# Minibinder substitutions against a HAD superfamily hydrolase

The target was a phosphoglycolate phosphatase-like HAD superfamily hydrolase from Actinomycetes.

Target sequence: MPEKVLVLWDIDRTLLYVGTTDRRVYQDAFARVVGRPAERLPARGTGVTMPLAVRELLRANGVTGEAEVERLADRVIELMPELLESRVPEMRQEGQVMVGAEAALRAVWAADALVPGVLTGNLRRSAEIKLGVFSLDGFVDTEVGAYASDDAHRPALVSIAQQRAAAKYGTRFARDNTVIIGDSLEDVRTGLLGGAKVIGVASGTVGARDLADAGADRVVADLLNPRLLLKSIADLTSAARREQKAGDAG

Starting minibinder: SVFSEETKRKMKKFMEQNPELKKLIEKFMREHPKPSKLKVLGMMVESAKSPKELLEWVKIYMKKLA

The two are predicted to dock like this:
Amino acid sequence: MPEKVLVLWDIDRTLLYVGTTDRRVYQDAFARVVGRPAERLPARGTGVTMPLAVRELLRANGVTGEAEVERLADRVIELMPELLESRVPEMRQEGQVMVGAEAALRAVWAADALVPGVLTGNLRRSAEIKLGVFSLDGFVDTEVGAYASDDAHRPALVSIAQQRAAAKYGTRFARDNTVIIGDSLEDVRTGLLGGAKVIGVASGTVGARDLADAGADRVVADLLNPRLLLKSIADLTSAARREQKAGDAG
Amino acid sequence: SVFSEETKRKMKKFMEQNPELKKLIEKFMREHPKPSKLKVLGMMVESAKSPKELLEWVKIYMKKLA
Repeated sequence: MPEKVLVLWDIDRTLLYVGTTDRRVYQDAFARVVGRPAERLPARGTGVTMPLAVRELLRANGVTGEAEVERLADRVIELMPELLESRVPEMRQEGQVMVGAEAALRAVWAADALVPGVLTGNLRRSAEIKLGVFSLDGFVDTEVGAYASDDAHRPALVSIAQQRAAAKYGTRFARDNTVIIGDSLEDVRTGLLGGAKVIGVASGTVGARDLADAGADRVVADLLNPRLLLKSIADLTSAARREQKAGDAG
Repeated sequence: SVFSEETKRKMKKFMEQNPELKKLIEKFMREHPKPSKLKVLGMMVESAKSPKELLEWVKIYMKKLA
């Protein structure tokens, strides 16, 4: 069997940017479910997926009973993809594809040994909408990714994506042949705790030194150089290829 | 400070509940004072459901940084 590498793309601020659209979706969903405008948005949720952010939103806006938070959160989460879809024209106007992202996606998609998936804090339907709006959905296999719909704990998504990819391609995926590509400390933490190598992309709000200090295995300045990205993936997974060949020869 | 007040309170509470975690976090802060590394610790504190879970995660991160 040919050796494969699972490549897990982060979406927001790595491939695309949606402006203020996500914030407005939280506000809309809260107002519809709770019946009043949200006074506060979640301040900062490090490691927080959309389902966790919804719970923080409810608590920050006066929903105090644990059972009520869970019940209302389910209803808010259920509405979010529909509300995001209603804002597609806004997303096109305010948002953008990150520099180099389309060329990088195409390069990974075209490489026979690479399996391109998604790993994101978005709900699955929300991720599909965002990718579709910017015409990036043709360069990932959404069936081998993992989403906040699968688990609210972001590091847990790595093993889910690895299991899905293994089922589809008939090979095993582990830390030595899984690479996350992302721009945030969240992406680095996810690889560290979840079992993947991490290529940090320093084109967002986190600098290259901070990504490296957090534990990224490689840092690139941006996605403008697809050949550099492919080389970085190959370098980080070279040990897996050597072990595979040694096993085959025995 | 790198940590929010809520994060500080949760971290202190978990450290009081688990002496091994307390020793490890004190060692972490002594050895890795850079804000970017402390920010990752803070993210772990915010996400952890128990002192034991946080202890496991801090051990993993310290091994990576070694």

All structures and outcomes here were computed rather than measured, with each effect judged by comparing predicted interfaces.

## Helix 4 and the loop before helix 3

Design 1 made the substitution p.Tyr61Met in binder helix 4, where the tyrosine rested against target Leu192 and Ala214 and hydrogen-bonded to the backbone of Asp213. It was predicted to be deleterious. The binder could not be placed reliably, perhaps because flexible methionine was a poor replacement for a rigid ring.

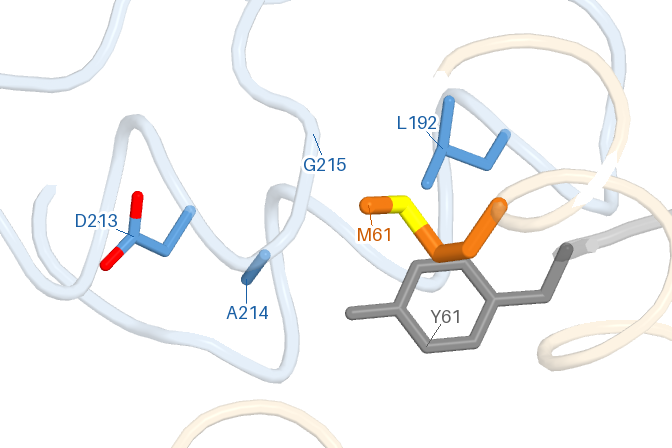
Binder p.Tyr61Met near target Leu192, Asp213, Ala214 and Gly215, with the old side chain gray, the new one orange and target residues blue. The close-ups each come from a single predicted structure, whose polar contacts are dashed; the text follows the consensus of the predictions, so the two can differ.

Design 2 combined p.Tyr61Met with p.Ser36Asp and p.Leu65Ser. Binder Ser36, in helix 3, touched target Asp210 and hydrogen-bonded to Asp213, which binder Leu65 grazed from helix 4. The prediction was deleterious. In a shifted pose, binder Met61 kept only target Ala214, and the new serine had no steady partner. Binder Asp36 formed a salt bridge with target Arg209 but lay near Asp213, where repulsion may have offset the gain.

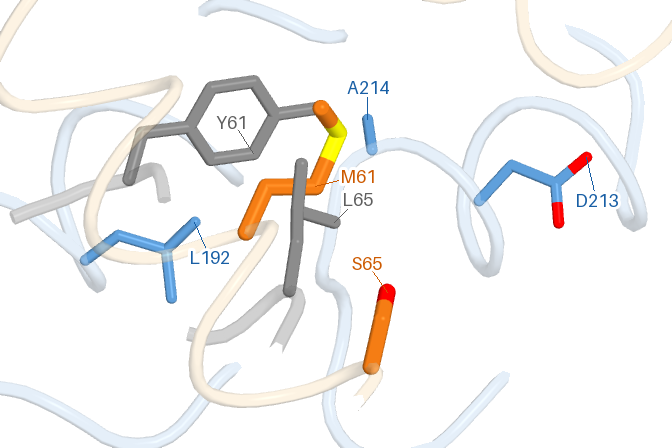
Binder p.Tyr61Met and p.Leu65Ser near target Leu192, Asp213 and Ala214.

Design 3 changed the same helix 4 positions with p.Tyr61Phe and p.Leu65Ala, adding p.Ser47Asp at a helix 3 serine that brushed target Arg189. The set was predicted to be strongly deleterious. No dependable pose emerged, so contacts could not reveal the cause.

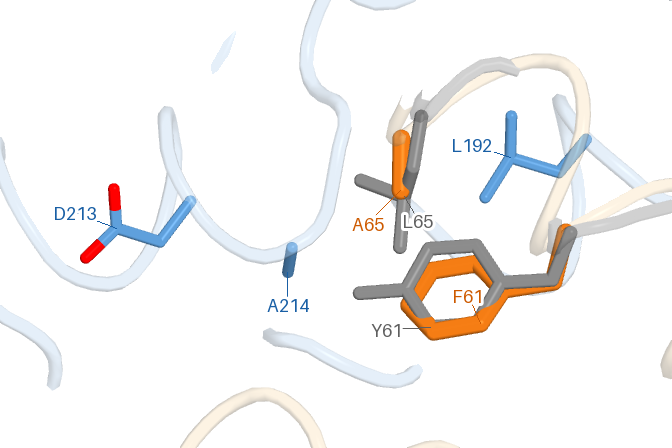
Binder p.Tyr61Phe and p.Leu65Ala beside target Leu192, Asp213 and Ala214.

Design 4 paired p.Ile60Met with p.Tyr61Trp. Like its tyrosine neighbor, binder Ile60 lay against target Leu192, and it also reached Leu193. A deleterious effect was predicted, and the binder's placement was uncertain. A longer chain and a larger ring may have fitted this hydrophobic patch poorly.

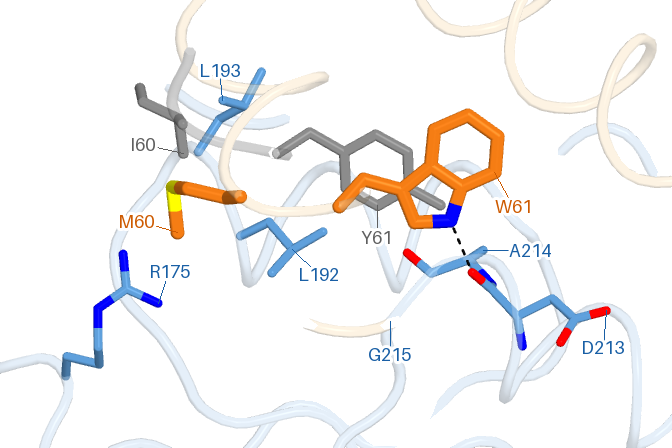
Binder p.Tyr61Trp and p.Ile60Met with target Leu192, Leu193, Asp213 and Ala214.

Design 5 introduced p.His32Tyr at a binder loop residue with no steady target contact. It was predicted to be strongly beneficial and replaced the starting design as the baseline. The tyrosine had no steady partner either, but the pose shifted. Binder Met43 gained target Leu193 while losing Leu185, binder Met44 reached target Leu192, and binder Lys37 formed a salt bridge with target Asp213. No direct contact explained the gain, though the tyrosine may have altered how the loop positioned helix 3.

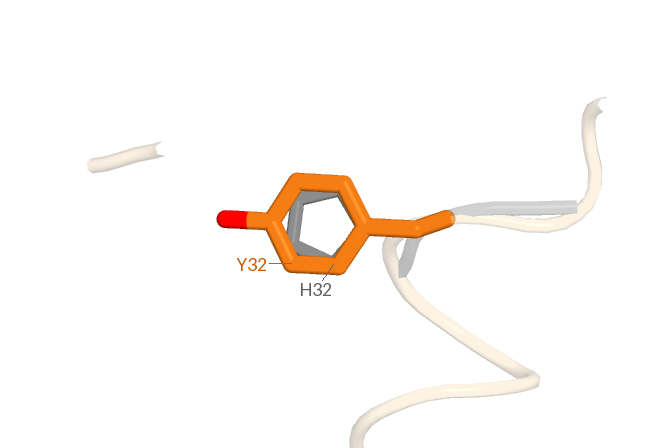
Binder p.His32Tyr, with the old binder laid onto the new pose and no target residue close enough to draw.

Design 6 carried p.Tyr61Met and p.Leu65Gln. In the new baseline, binder Tyr61 touched target Leu192 and Gly215 and bonded to the Asp213 backbone, while binder Leu65 still skimmed that aspartate. The pair was strongly deleterious in the prediction and gave no trustworthy pose. Losing the ring may again have contributed.

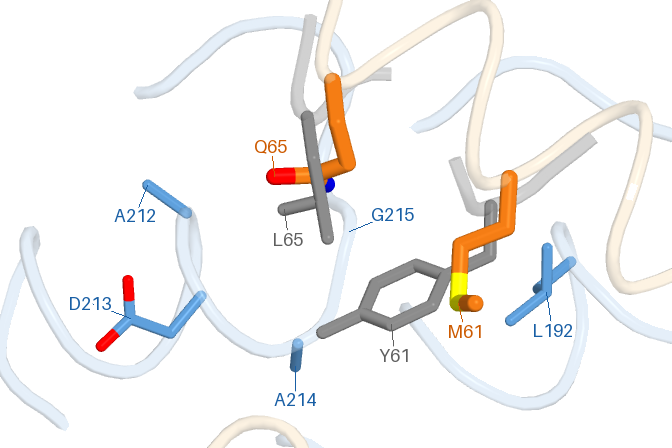
Binder p.Tyr61Met and p.Leu65Gln, laid onto the earlier pose, near target Leu192, Asp213 and Gly215.

Design 7 made p.Leu65Arg alone, replacing the leucine at the edge of target Asp213. This was predicted to be strongly deleterious. Although arginine can pair with aspartate, no reliable complex emerged. Since the leucine hardly met the target, its role may have been to support the binder's own fold.

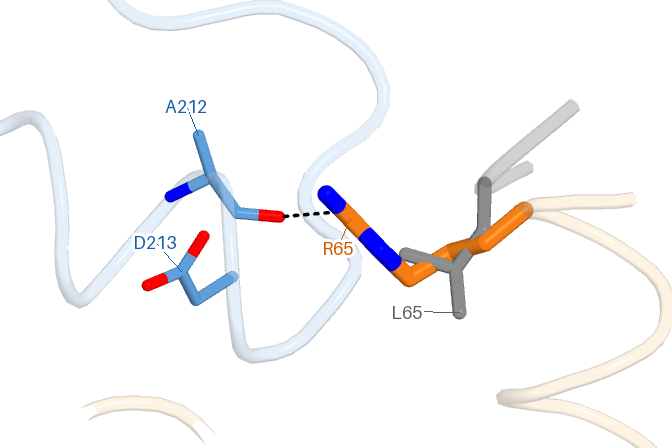
Binder p.Leu65Arg beside target Ala212 and Asp213.

## The helix 3 face

Design 8 combined p.Ser47Glu and p.Glu53Gln. Binder Ser47 now hydrogen-bonded to target Arg189, whereas binder Glu53, in helix 4, made no lasting contact. Predicted to be strongly beneficial, the pair joined the baseline. As the pose shifted, binder Glu47 formed a salt bridge with target Arg189, hydrogen-bonded to His153 and touched Leu52, despite the nearby like charge of Glu186. Binder Lys34 also took over from Lys37 in the salt bridge with target Asp213. Glutamate's reach and charge offered a plausible explanation, but neither substitution was tested alone.

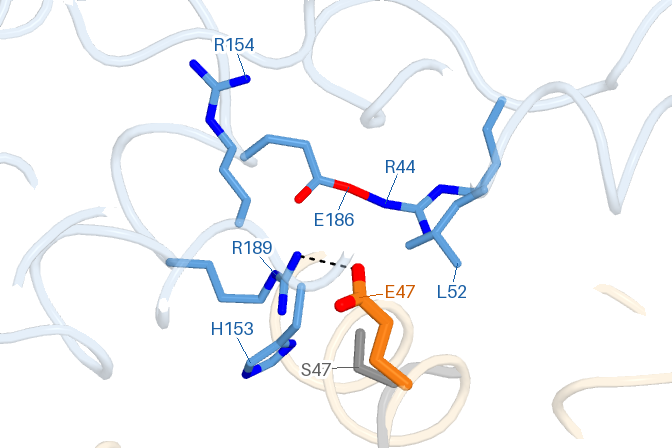
Binder p.Ser47Glu near target Leu52, His153, Glu186 and Arg189, with the old binder laid onto the new pose.

Design 9 made p.Ser36Asn, p.Lys37Ile and p.Glu47Asp. Binder Ser36 touched target Asp210 and Ala214, binder Lys37 bonded to the backbone of target Asp213, and the glutamate held the contacts just described. The combination was predicted to be deleterious. The asparagine met target Leu185 and hydrogen-bonded to Asp210, while the isoleucine stayed against Asp213 without the bond. Binder Asp47 kept its salt bridge but lost target Leu52 and His153, probably because it was too short. Either lost hydrogen bond could have mattered.

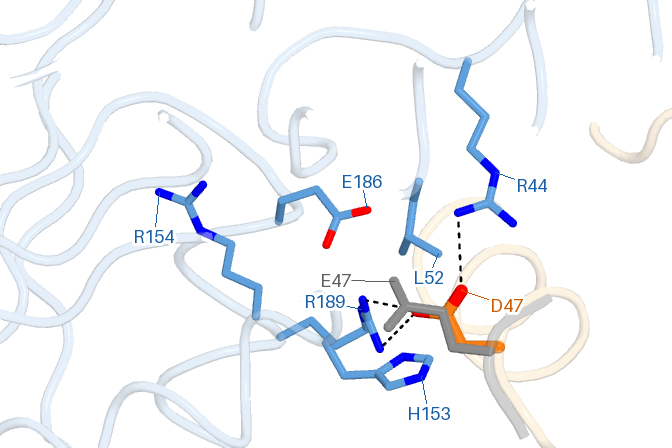
Binder p.Glu47Asp among target Leu52, His153, Glu186 and Arg189.

Design 10 introduced p.Lys39Gln where the binder lysine leaned on target Leu185. The predicted effect was neutral, and the baseline was kept. Glutamine made the same contact, suggesting that it depended on the side chain's carbon stem more than its charge.

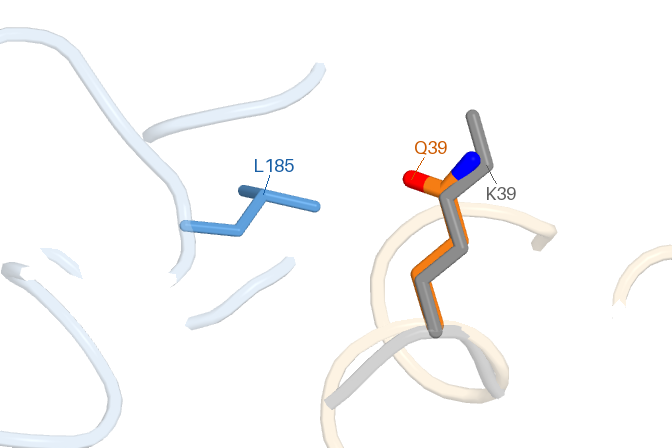
Binder p.Lys39Gln beside target Leu185.

Design 11 joined p.Val40Ala and p.Met43Leu. Both binder residues lay against target Arg189, and the methionine also covered Leu185 and Glu186. Together the substitutions were predicted to be strongly deleterious, leaving the pose unresolved. Shrinking one side chain and branching the other may have spoiled the fit in the middle of helix 3.

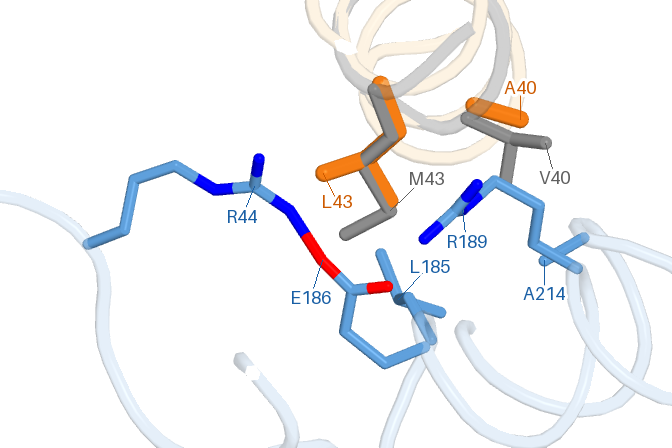
Binder p.Met43Leu and p.Val40Ala, laid onto the earlier pose, near target Leu185, Glu186 and Arg189.

## Contacts around target Leu192, Leu193 and Asp213

Design 12 made p.Trp57Tyr in binder helix 4, where tryptophan spanned target His153 and Leu193. It was predicted to be deleterious. Tyrosine kept target Leu193 and hydrogen-bonded to its backbone but lost His153, and the shifted pose separated binder Lys34 from target Asp213. The new bond apparently did not make up for the smaller ring.

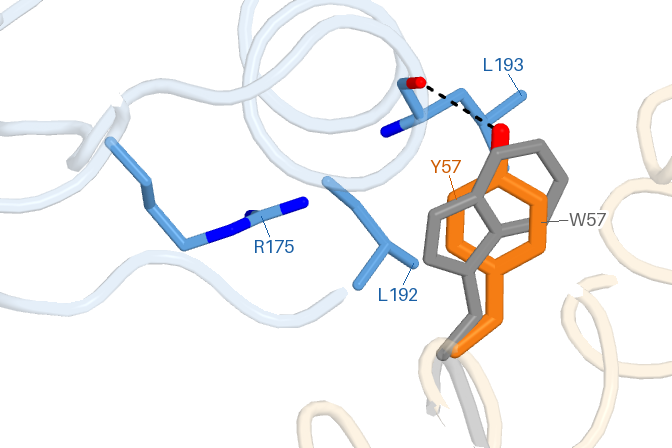
Binder p.Trp57Tyr near target Arg175, Leu192 and Leu193, with the old binder laid onto the new pose.

Design 13 repeated p.Trp57Tyr alongside p.Lys34Tyr, replacing the binder loop lysine that paired with target Asp213. The prediction was again deleterious. Binder Tyr57 behaved as before, and Tyr34 found no steady partner. Because the salt bridge had also vanished with p.Trp57Tyr alone, the loop substitution's own cost was unclear.

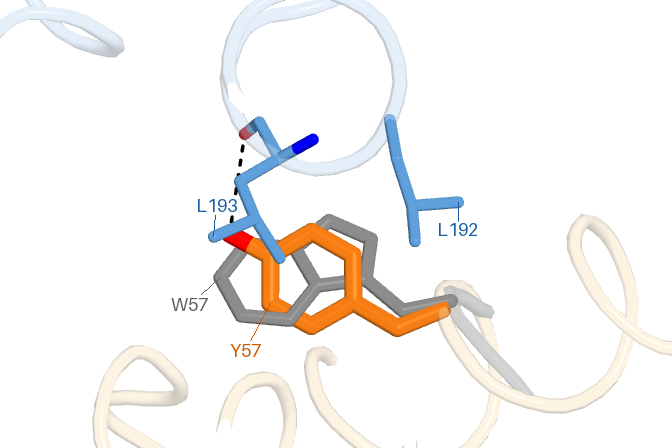
Binder p.Trp57Tyr beside target Leu192 and Leu193, with the old binder laid onto the new pose.

Design 14 combined p.Pro35Thr, p.Lys37Gln and p.Tyr61Phe. The proline, at the start of binder helix 3, had no steady contact, and the lysine bonded to the backbone of target Asp213. The tyrosine touched target Leu192 and Ala214, bonding to the latter's backbone. This set was predicted to be beneficial and became the baseline. Binder Thr35 remained without a partner, Gln37 preserved the lysine's contacts, and Phe61 kept only target Leu192. The tyrosine hydroxyl thus seemed dispensable here, although phenylalanine had fared badly with other substitutions in design 3. The contacts did not clearly explain the gain.

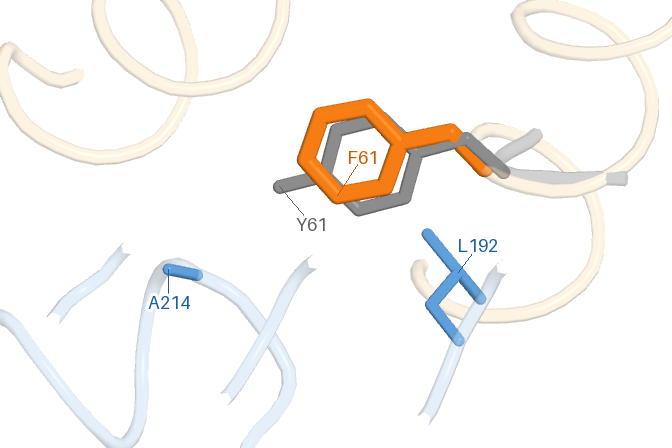
Binder p.Tyr61Phe beside target Leu192 and Ala214.

Design 15 made p.Val40Leu, p.Glu47Gln and p.Phe61Ile. On the target, the valine touched Leu185 and Arg189, the glutamate engaged Leu52, His153 and Arg189, and the phenylalanine met Leu192. The three together were predicted to be deleterious. Binder Leu40 traded target Leu185 for Ala214, and binder Ile61 touched target Leu192 and Leu193. Binder Gln47 hydrogen-bonded to target Glu186 and Arg189 but lacked the salt bridge and the His153 bond. Lost charge, the missing ring or added bulk could each have contributed.

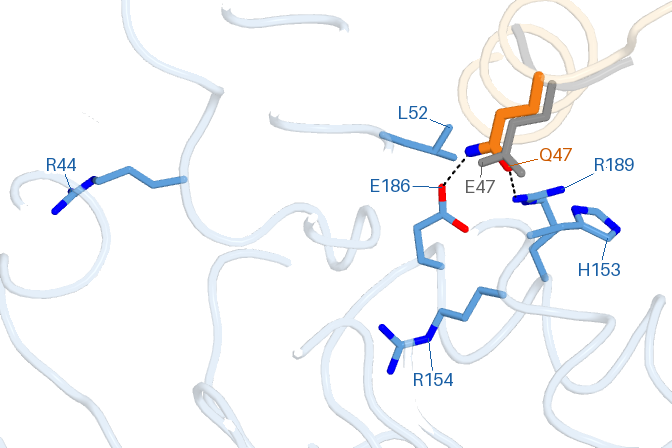
Binder p.Glu47Gln among target Leu52, His153, Glu186 and Arg189.

## The whole interface

Design 14 was the best overall, with a confidently modelled interface predicted to be far better than the starting one. It carried p.His32Tyr, p.Pro35Thr, p.Lys37Gln, p.Ser47Glu, p.Glu53Gln and p.Tyr61Phe.

Final minibinder: SVFSEETKRKMKKFMEQNPELKKLIEKFMREYPKTSQLKVLGMMVEEAKSPKQLLEWVKIFMKKLA

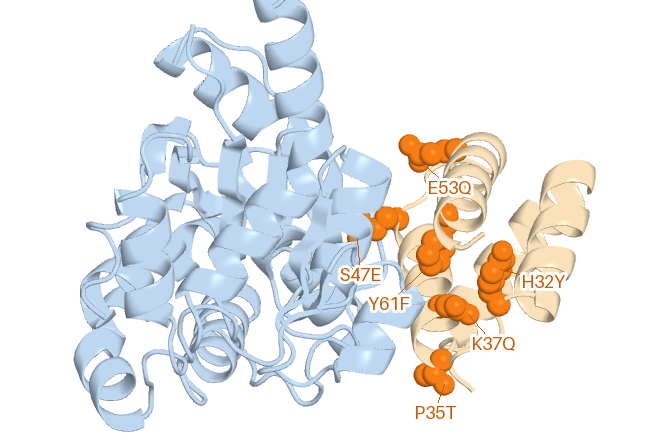
The final complex, with the target pale blue, the binder pale orange and side chains that differ from the start as orange spheres.

The predictions favored hydrophobic cover for target Leu192 and Leu193, supplied by binder Met44, Trp57, Ile60 and Phe61, with a large ring at 57 and a single ring at 61. Next to these, binder Val40 and Met43 covered target Leu185 and Arg189, while binder position 39 accepted lysine or glutamine.

Among polar contacts, the favored designs had a long acidic side chain at binder position 47, reaching target His153 and Arg189. In the final model, binder Lys34, Glu46 and Lys64 paired with target Asp213, Arg44 and Asp217 respectively, and binder Ser36 and Gln37 bonded to the target backbone. Binder Tyr32 and Leu65 were preferred despite little or no direct contact.

The predictions most clearly disfavored binder Tyr57, Met61 and Arg65, each tested alone. On the weaker evidence of combined substitutions, they also argued against shortening or neutralizing binder Glu47 and against reshaping Val40 and Met43.